Biochemist: The target is a DUF1905 domain-containing protein from Hymenobacter, possibly just one domain of it.

Its sequence: MTTPSPTASEQTFDAQLELHRSDGGVFLTIPFNVDEVYGQRGTLHVRGTIDGFPFRLPLTPTPEGEHILTVHKQIRNTIDKTWGETVHVVLTPDTEESVLEIPAELTNALAQNDLLAKFEQLSYAQRKEYAQWITRAKKYEKRAERVAEAIERIKIGRRFR

The starting design, a 63-residue minibinder: NKRRKKMNKMIDAIFEFILKILRELYLEALSNGDKELQDKYREMNKKVEKEYDKFKAEVAKAQ

Folding the sequences together gives this model.
């Protein structure tokens, strides 16, 4: 068994933009089994293009065993497309150039608290501080405590100390 | 200027309300298989979002 190469793992597909009823978010569903293709479970960070617009974003698992990719307003405005329209996607795992890894438990907690957009508005340095602070905790209980604290600070807009 | 800030907040809330309505109308048209209404609401949404972005840019310039 050989280790997958990020460049050899590039996937190209078309996908329809979908509308989230609950919050008006716009996303697309990955049309292949991400866990099987890339050999990883859970959130997978990818890089690529959507209609030629470059991105670095996570693929988030769903309870049904699929993965989704959120298509932010900046991207939609640039490509002039929104829900119901089809986009051309090129993506590959972002393993070689991922300087900032956002822990999956942080991403999940942000989504659960409707804070993903607010977190994305933070500077790279602030996002890095949160991610590294959580990752430095080796025990599950300590990581959970740090995730809960991070969520509280992000809710009120307080920078990481 | 408190009156200008209050007006801007009201305009912002109106935009958000219109966009919420358009999304609900789109989802209903999608559920009913009405492609003409789906296209209509999508185009209306694009126009409203462009005006909203213009409004937000104008507010930012005045800051």
């Amino acid at each position: 068994m050989t280790t997958p190469s990020p460049t050899a793992s590039e996937q190209t597909f078309d996908a329809q933009l979908e509308l989230h009823r609950s919050d008006g978010g716009v996303f697309l569903t990955i049309p292949f089994n991400v866990d099987e293709v890339y050999g990883q479970r859970g959130t997978l960070h990818v890089r690529g293009t959507i209609d030629g617009f470059p991105f670095r974003l996570p693929l988030t698992p769903t309870p049904e065993g699929e993965h989704i990719l959120t298509v932010h307003k900046q991207i939609r405005n640039t490509i002039d497309k929104t829900w119901g329209e089809t986009v051309h996607v090129v993506l590959t795992p972002d393993t070689e150039e991922s300087v900032l890894e956002i822990p999956a438990e942080l991403t999940n907690a942000l989504a659960q608290n409707d804070l993903l957009a607010k977190f994305e508005q933070l500077s790279y340095a602030q996002r890095k501080e949160y991610a590294q602070w959580i990752t430095r905790a080796k025990k599950y209980e300590k990581r959970a405590e740090r995730v809960a604290e991070a969520i509280e600070r992000i809710k009120i807009g307080r920078r990481f100390r | 200027n408190k009156r200008r800030k209050k007006m801007n907040k009201m305009i912002d809330a109106i935009f958000e309300f219109i966009l919420k309505i358009l999304r609900e109308l789109y989802l209903e048209a999608l559920s009913n298989g009405d492609k003409e209404l789906q296209d209509k609401y999508r185009e209306m949404n694009k126009k409203v979002e462009k005006e909203y972005d213009k409004f937000k840019a104008e507010v930012a310039k005045a800051q």

Where does the binder sit?

Structural biologist: Its two helices cover target Leu19 and Trp83, beside basic target Lys73 and Arg76 and acidic target Asp80 and Glu85. Every structure and binding outcome here is computed, not measured. Residues are the binder's unless called the target's, and the reference is the best design so far.

Biochemist: The first candidate is Tyr26Leu + Lys46Arg + Lys56Ala. Tyr26 rests on target Leu19 and Trp83, Lys46 engages target Asp80, Thr82 and Glu85, and Lys56 sits near like-charged target Lys73. Is it predicted to bind less well than the start?

Structural biologist: Yes, far less well, with no reliable pose. Keeping a positive charge at 46 isn't enough to preserve this combination's fit.

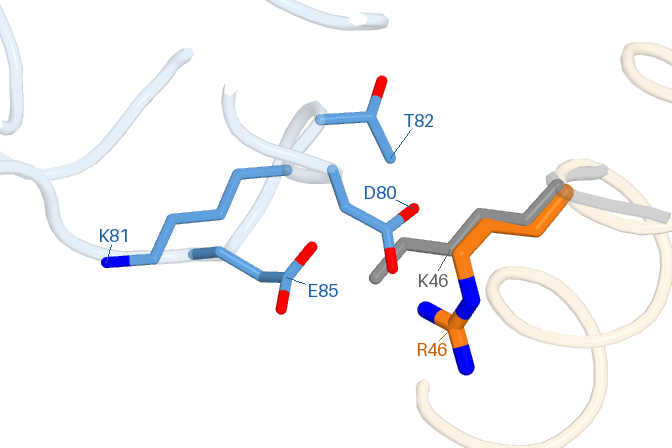
Lys46Arg near target Asp80, Thr82 and Glu85, with the old side chain gray, the new orange and target residues blue. These views use one predicted model apiece and draw its polar contacts as dashes; the discussion ignores those that don't recur across predictions.

Biochemist: Take Tyr26Phe + Arg42Trp. Arg42 lies against target Thr82, Trp83 and Glu85, hydrogen-bonding to that tryptophan's backbone. Which is predicted to bind more tightly, candidate or reference?

Structural biologist: The reference. The binder docks differently, with both new rings on target Arg21 and Trp83. Losing the backbone hydrogen bond may contribute.

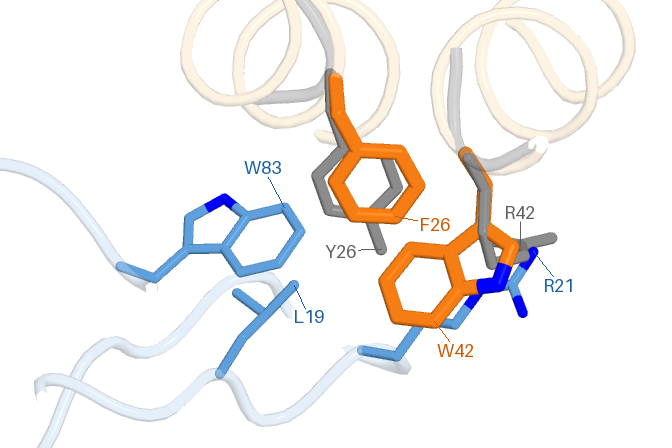
Arg42Trp + Tyr26Phe with target Leu19, Arg21 and Trp83.

Biochemist: Asn45Gln + Lys46Tyr changes a contact with target Trp83 and the lysine paired with target Glu85. The predicted effect?

Structural biologist: Negative, strongly. No dependable pose emerges, perhaps because tyrosine cannot make that salt bridge.

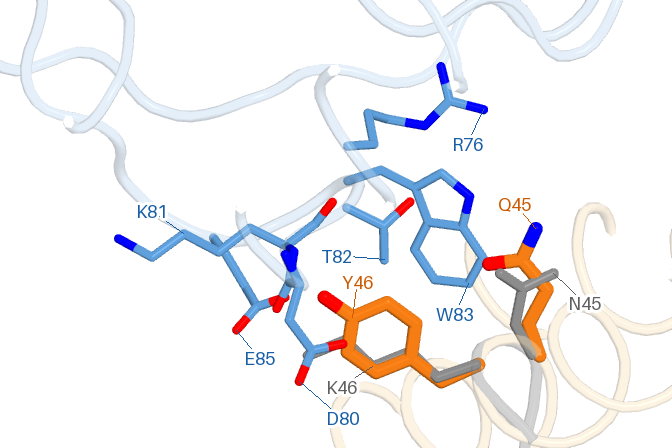
Lys46Tyr + Asn45Gln near target Asp80, Trp83 and Glu85.

Biochemist: In Arg23Met + Lys56Glu, the arginine touches target Leu19 and Gly24, and the lysine neighbors target Lys73. Should we expect weaker binding?

Structural biologist: Yes, much weaker, and the placement is uncertain. Removing a repulsion looks favorable, so the contacts don't explain this.

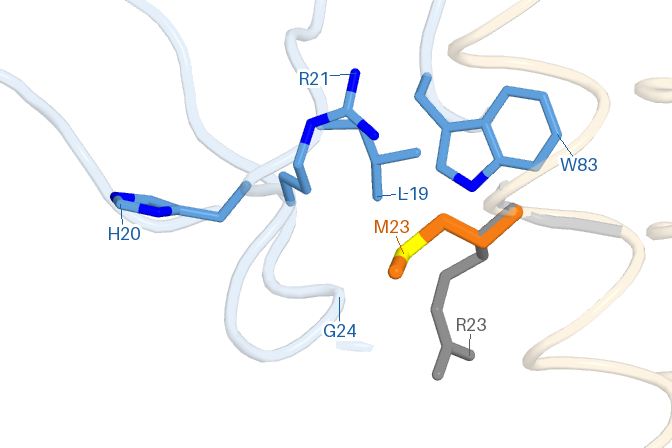
Arg23Met near target Leu19, Gly24 and Trp83.

Biochemist: Consider Asn45Lys + Glu49Asp + Tyr52Glu on the second helix. Asn45 meets target Trp83, Glu49 grazes target Lys73, Arg76 and Asn77, and Tyr52 has no lasting contact. Which design does the prediction favor?

Structural biologist: The candidate, which becomes the reference. Asp49 forms a salt bridge with target Arg76, and Glu52 with target Lys73. Lys45 lies on target Thr82 and Trp83, though near Arg76's like charge. Matching acids to this basic patch probably helps, but no swap is isolated.

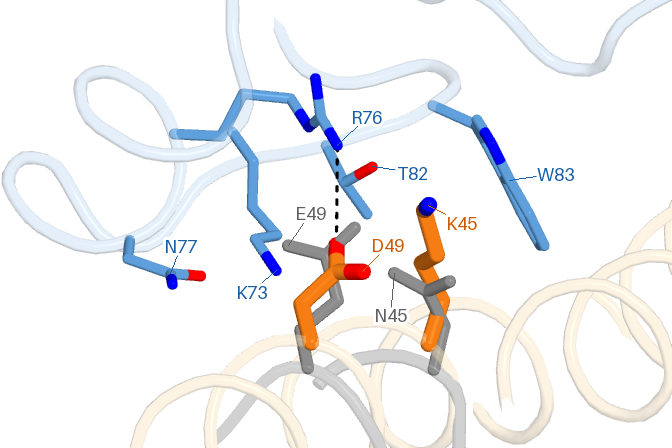
Asn45Lys + Glu49Asp with target Lys73, Arg76 and Trp83.

Biochemist: Arg42Glu + Asp49Lys reverses charges beside target Glu85 and Arg76, respectively. The computed effect?

Structural biologist: Sharply negative, without a trustworthy pose. Each swap would put like charges together, a plausible cause.

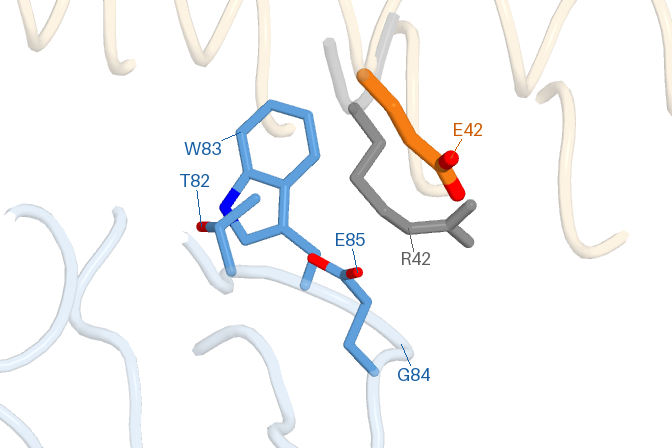
Arg42Glu near target Thr82, Trp83 and Glu85.

Biochemist: Next is Tyr26Arg + Leu27Gln + Lys45Phe. Tyr26 and Lys45 flank target Trp83, while Leu27 covers target Leu19 and Arg21. Would predicted binding fall?

Structural biologist: Yes, steeply, leaving no clear pose. Polar side chains at 26 and 27 may suit this greasy patch poorly.

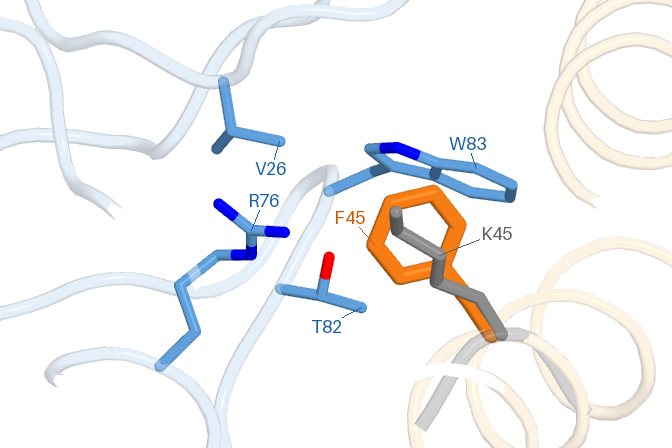
Lys45Phe near target Arg76, Thr82 and Trp83.

Biochemist: For Arg23Leu + Lys46Pro, Arg23 now also touches target Trp83, and Lys46 spans target Asp80 to Thr82 and pairs with Glu85 there. Which is modelled as tighter?

Structural biologist: The reference, by far. The candidate finds no convincing placement; proline removes the charge and probably distorts the second helix.

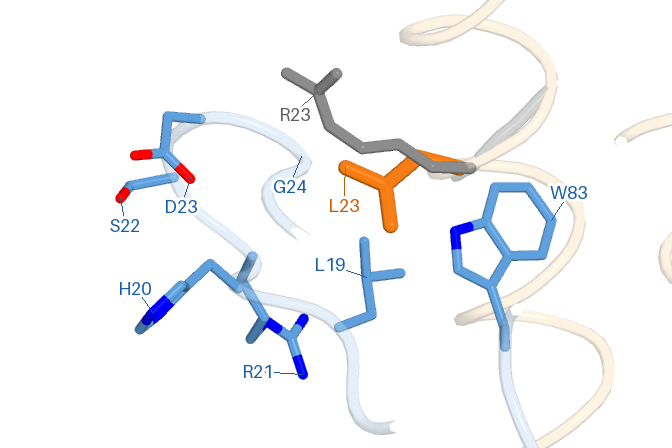
Arg23Leu near target Leu19, Gly24 and Trp83.

Biochemist: Leu27Met + Tyr41His changes the leucine on target Leu19 and Arg21 and a tyrosine brushing target Trp83. The expected effect?

Structural biologist: Negative. His41 still only brushes the tryptophan, Met27 keeps target Leu19 but loses target Arg21, and Leu22 leaves target Trp83. Looser packing may be responsible.

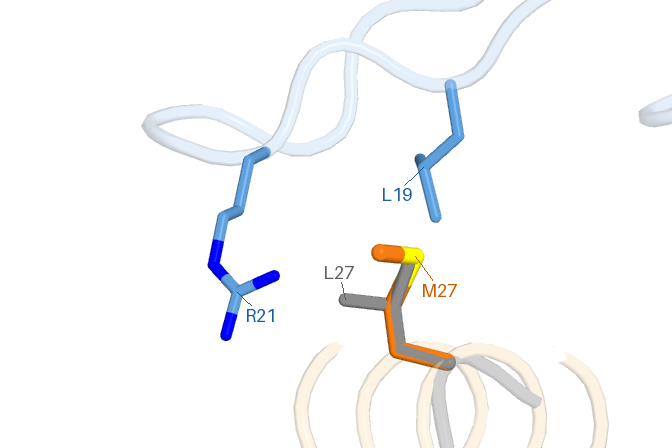
Leu27Met with target Leu19 and Arg21.

Biochemist: Now Arg42Met + Lys50Asn + Asp53Trp. Arg42 holds target Trp83's backbone, Lys50 pairs with target Asp80, and Asp53 engages target Lys73 and Asn77. Is the prediction weaker?

Structural biologist: Yes, much weaker, with the pose unresolved. Removing these charged partners together probably costs too much.

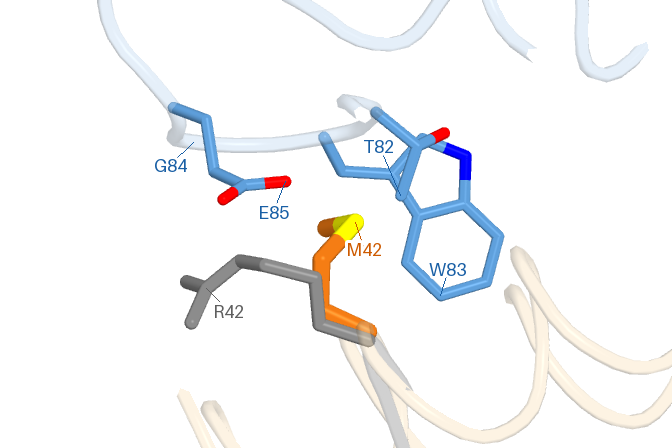
Arg42Met near target Thr82, Trp83 and Glu85.

Biochemist: In Asp39Glu + Lys56Glu, neither old residue steadily touches the target now. Which should bind more tightly in the model?

Structural biologist: The candidate, our new reference. Glu39 makes no steady contact, but Glu56 pairs with target Lys73, and Asp53 now packs against that lysine. The added salt bridge is the likelier explanation. Lys56Glu fared badly alongside Arg23Met in the starting design, so context matters.

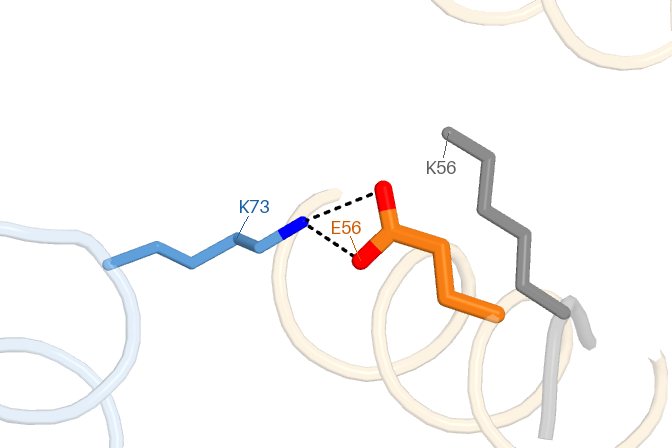
Lys56Glu with target Lys73.

Biochemist: Lys20Tyr + Ala60Glu also changes positions without stable target contacts. The predicted effect?

Structural biologist: Positive, and both swaps carry forward. Neither gains a steady contact, but Asp12 now pairs with target Arg158, Glu52 pairs with target Arg161, and Lys45 hydrogen-bonds to that arginine's backbone. Engaging the target's basic C-terminal end may help, though how the swaps cause it is unclear.

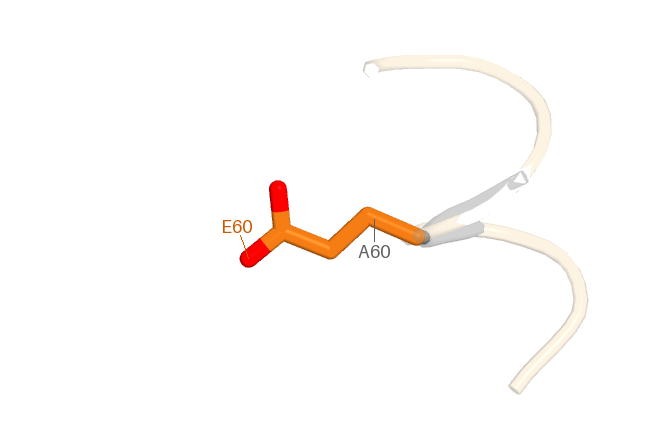
Ala60Glu, with no target residue close enough to draw.

Biochemist: Lys46Gln + Lys50His replaces the lysines paired with target Glu85 and Asp80. Is it expected to bind less well?

Structural biologist: Yes, far less well, and no pose is credible. Largely neutral side chains probably cannot satisfy these acids as the lysines do.

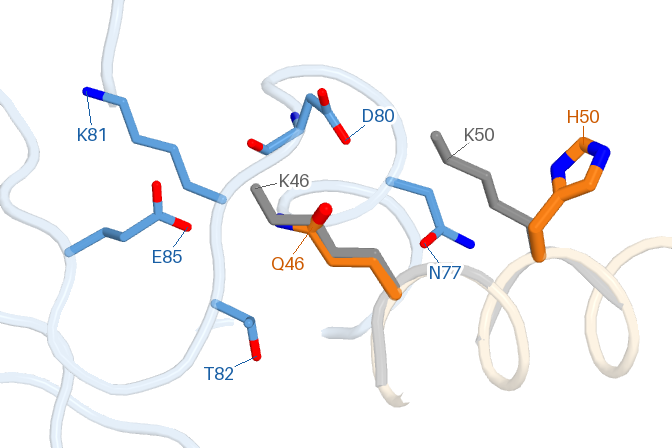
Lys46Gln + Lys50His near target Asp80, Thr82 and Glu85.

Biochemist: Take Leu19Tyr + Arg42Val + Glu56Asp. The binder's Leu19 touches target Arg161, Arg42 holds target Trp83's backbone, and Glu56 pairs with target Lys73 and Arg158. Which is predicted to be tighter?

Structural biologist: The reference, by a wide margin. The pose shifts, Tyr19 and Asp56 lack steady contacts, and Val42 packs without the hydrogen bond. Shorter side chains at 42 and 56 may not reach their partners.

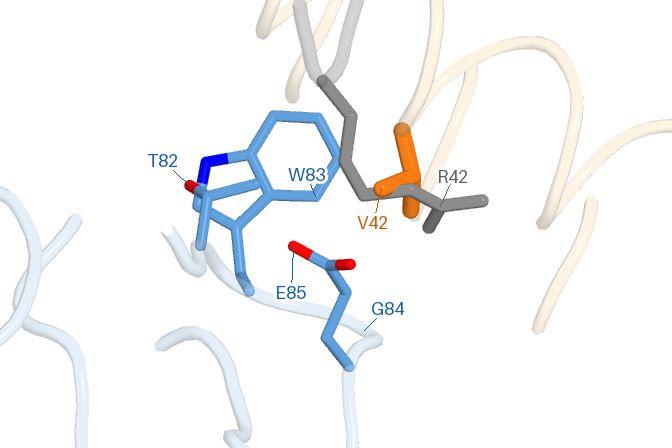
Arg42Val with target Thr82, Trp83, Gly84 and Glu85.

Biochemist: Lys46His + Glu52Trp + Glu56Ala changes the partner of target Glu85 and the glutamates engaging target Lys73, Arg158 and Arg161. The modelled effect?

Structural biologist: Heavily negative. His46 keeps the packing and hydrogen-bonds to target Glu85, but Trp52 and Ala56 lose contact, and Asp12 releases target Arg158. The missing salt bridges are the likely cost.

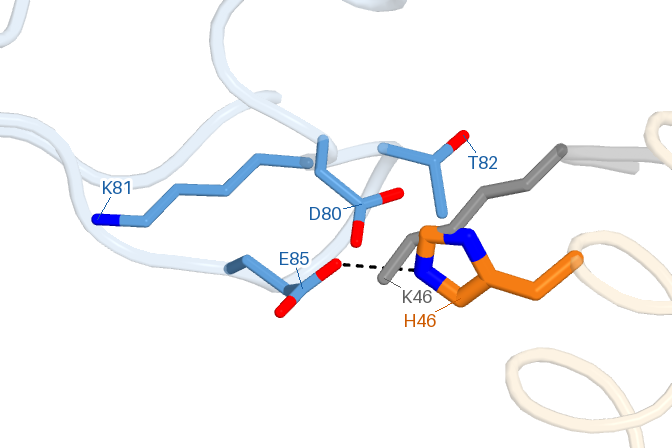
Lys46His with target Asp80, Lys81, Thr82 and Glu85.

Biochemist: In Arg23Ala + Asp53Ser, Arg23 touches target Leu19, Asp23, Gly24 and Trp83, and Asp53 engages target Lys73 and Asn77. Does predicted binding weaken?

Structural biologist: No, it is about the same, and the reference stays. Ala23 touches target Leu19 and Phe160, and Ser53 keeps only the hydrogen bond to target Asn77. Asp12 switches to target Arg161 and Glu16 pairs with target Arg159, perhaps compensating.

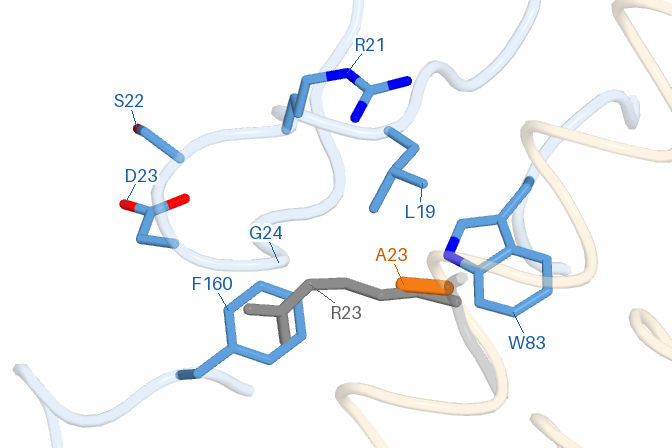
Arg23Ala with target Leu19, Trp83 and Phe160.

Biochemist: Lys45Gln + Lys46Met + Lys50Arg alters the lysines meeting target Trp83 and Arg161, target Glu85, and target Asp80, respectively. Which design is computed to be tighter?

Structural biologist: The reference, by a lot. The candidate has no reliable pose, possibly because positions 45 and 46 lose their charged hydrogen-bond donors.

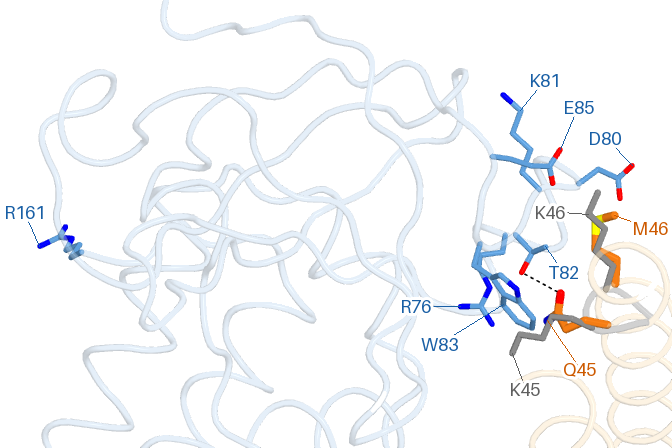
Lys46Met + Lys45Gln near target Trp83, Glu85 and Arg161.

Biochemist: Lys50Arg + Asp53Ser changes the partners of target Asp80 and of target Lys73 and Asn77. The predicted effect?

Structural biologist: Neutral, so the reference stands. Arg50 keeps the salt bridge and adds a hydrogen bond to target Asn77's backbone, while Ser53 still bonds to that asparagine. Glu52 and Glu56 may satisfy target Lys73 without Asp53.

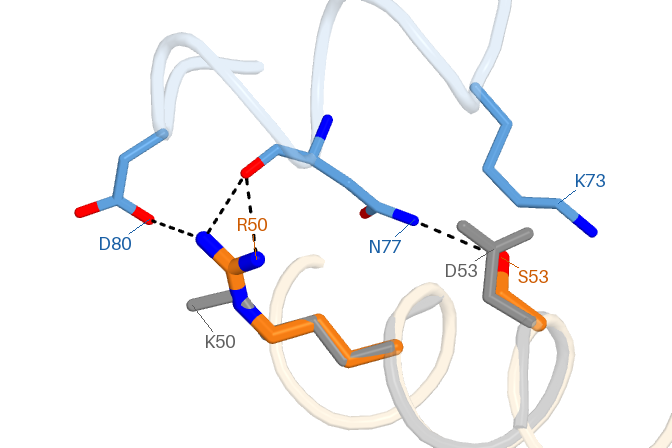
Asp53Ser + Lys50Arg with target Lys73, Asn77 and Asp80.

Biochemist: Which design is best overall?

Structural biologist: The one carrying Lys20Tyr + Asp39Glu + Asn45Lys + Glu49Asp + Tyr52Glu + Lys56Glu + Ala60Glu. It is predicted to bind far better than the start, with a confidently modelled interface.

Its sequence: NKRRKKMNKMIDAIFEFILYILRELYLEALSNGDKELQEKYREMKKKVDKEEDKFEAEVEKAQ

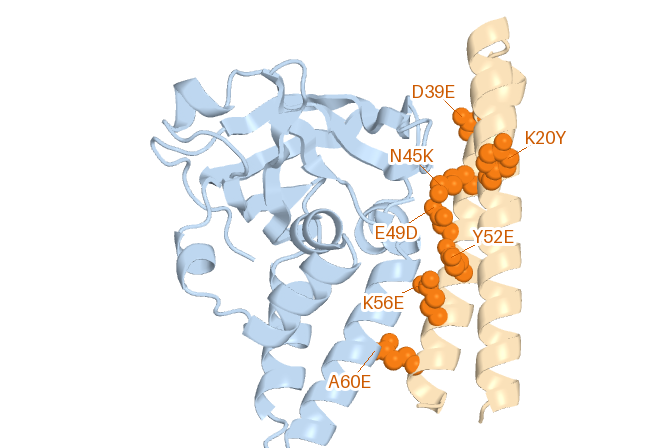
The final complex, target pale blue and binder pale orange, with side chains that differ from the start as orange spheres.

Biochemist: What does this target want from a binder?

Structural biologist: The predictions favor matched charges along the second helix. Acidic side chains at 49, 52 and 56 face target Lys73, Arg76, Arg158 and Arg161, supported by Asp12 and Glu16 on the first helix. Arg42, Lys46 and a basic residue at 50 meet the target stretch from Asp80 to Glu85. Tyr26, Leu27 and Lys45 supply packing around target Leu19 and Trp83. Serine at 53 appears tolerated, as does alanine at 23 alongside it.

They disfavor reversing those charges, stripping the acids from 52 and 56, making 26 and 27 more polar, or putting proline in the helix. Every candidate replacing Arg42 or Lys46 fares worse, although always with other swaps, so their individual importance remains an inference.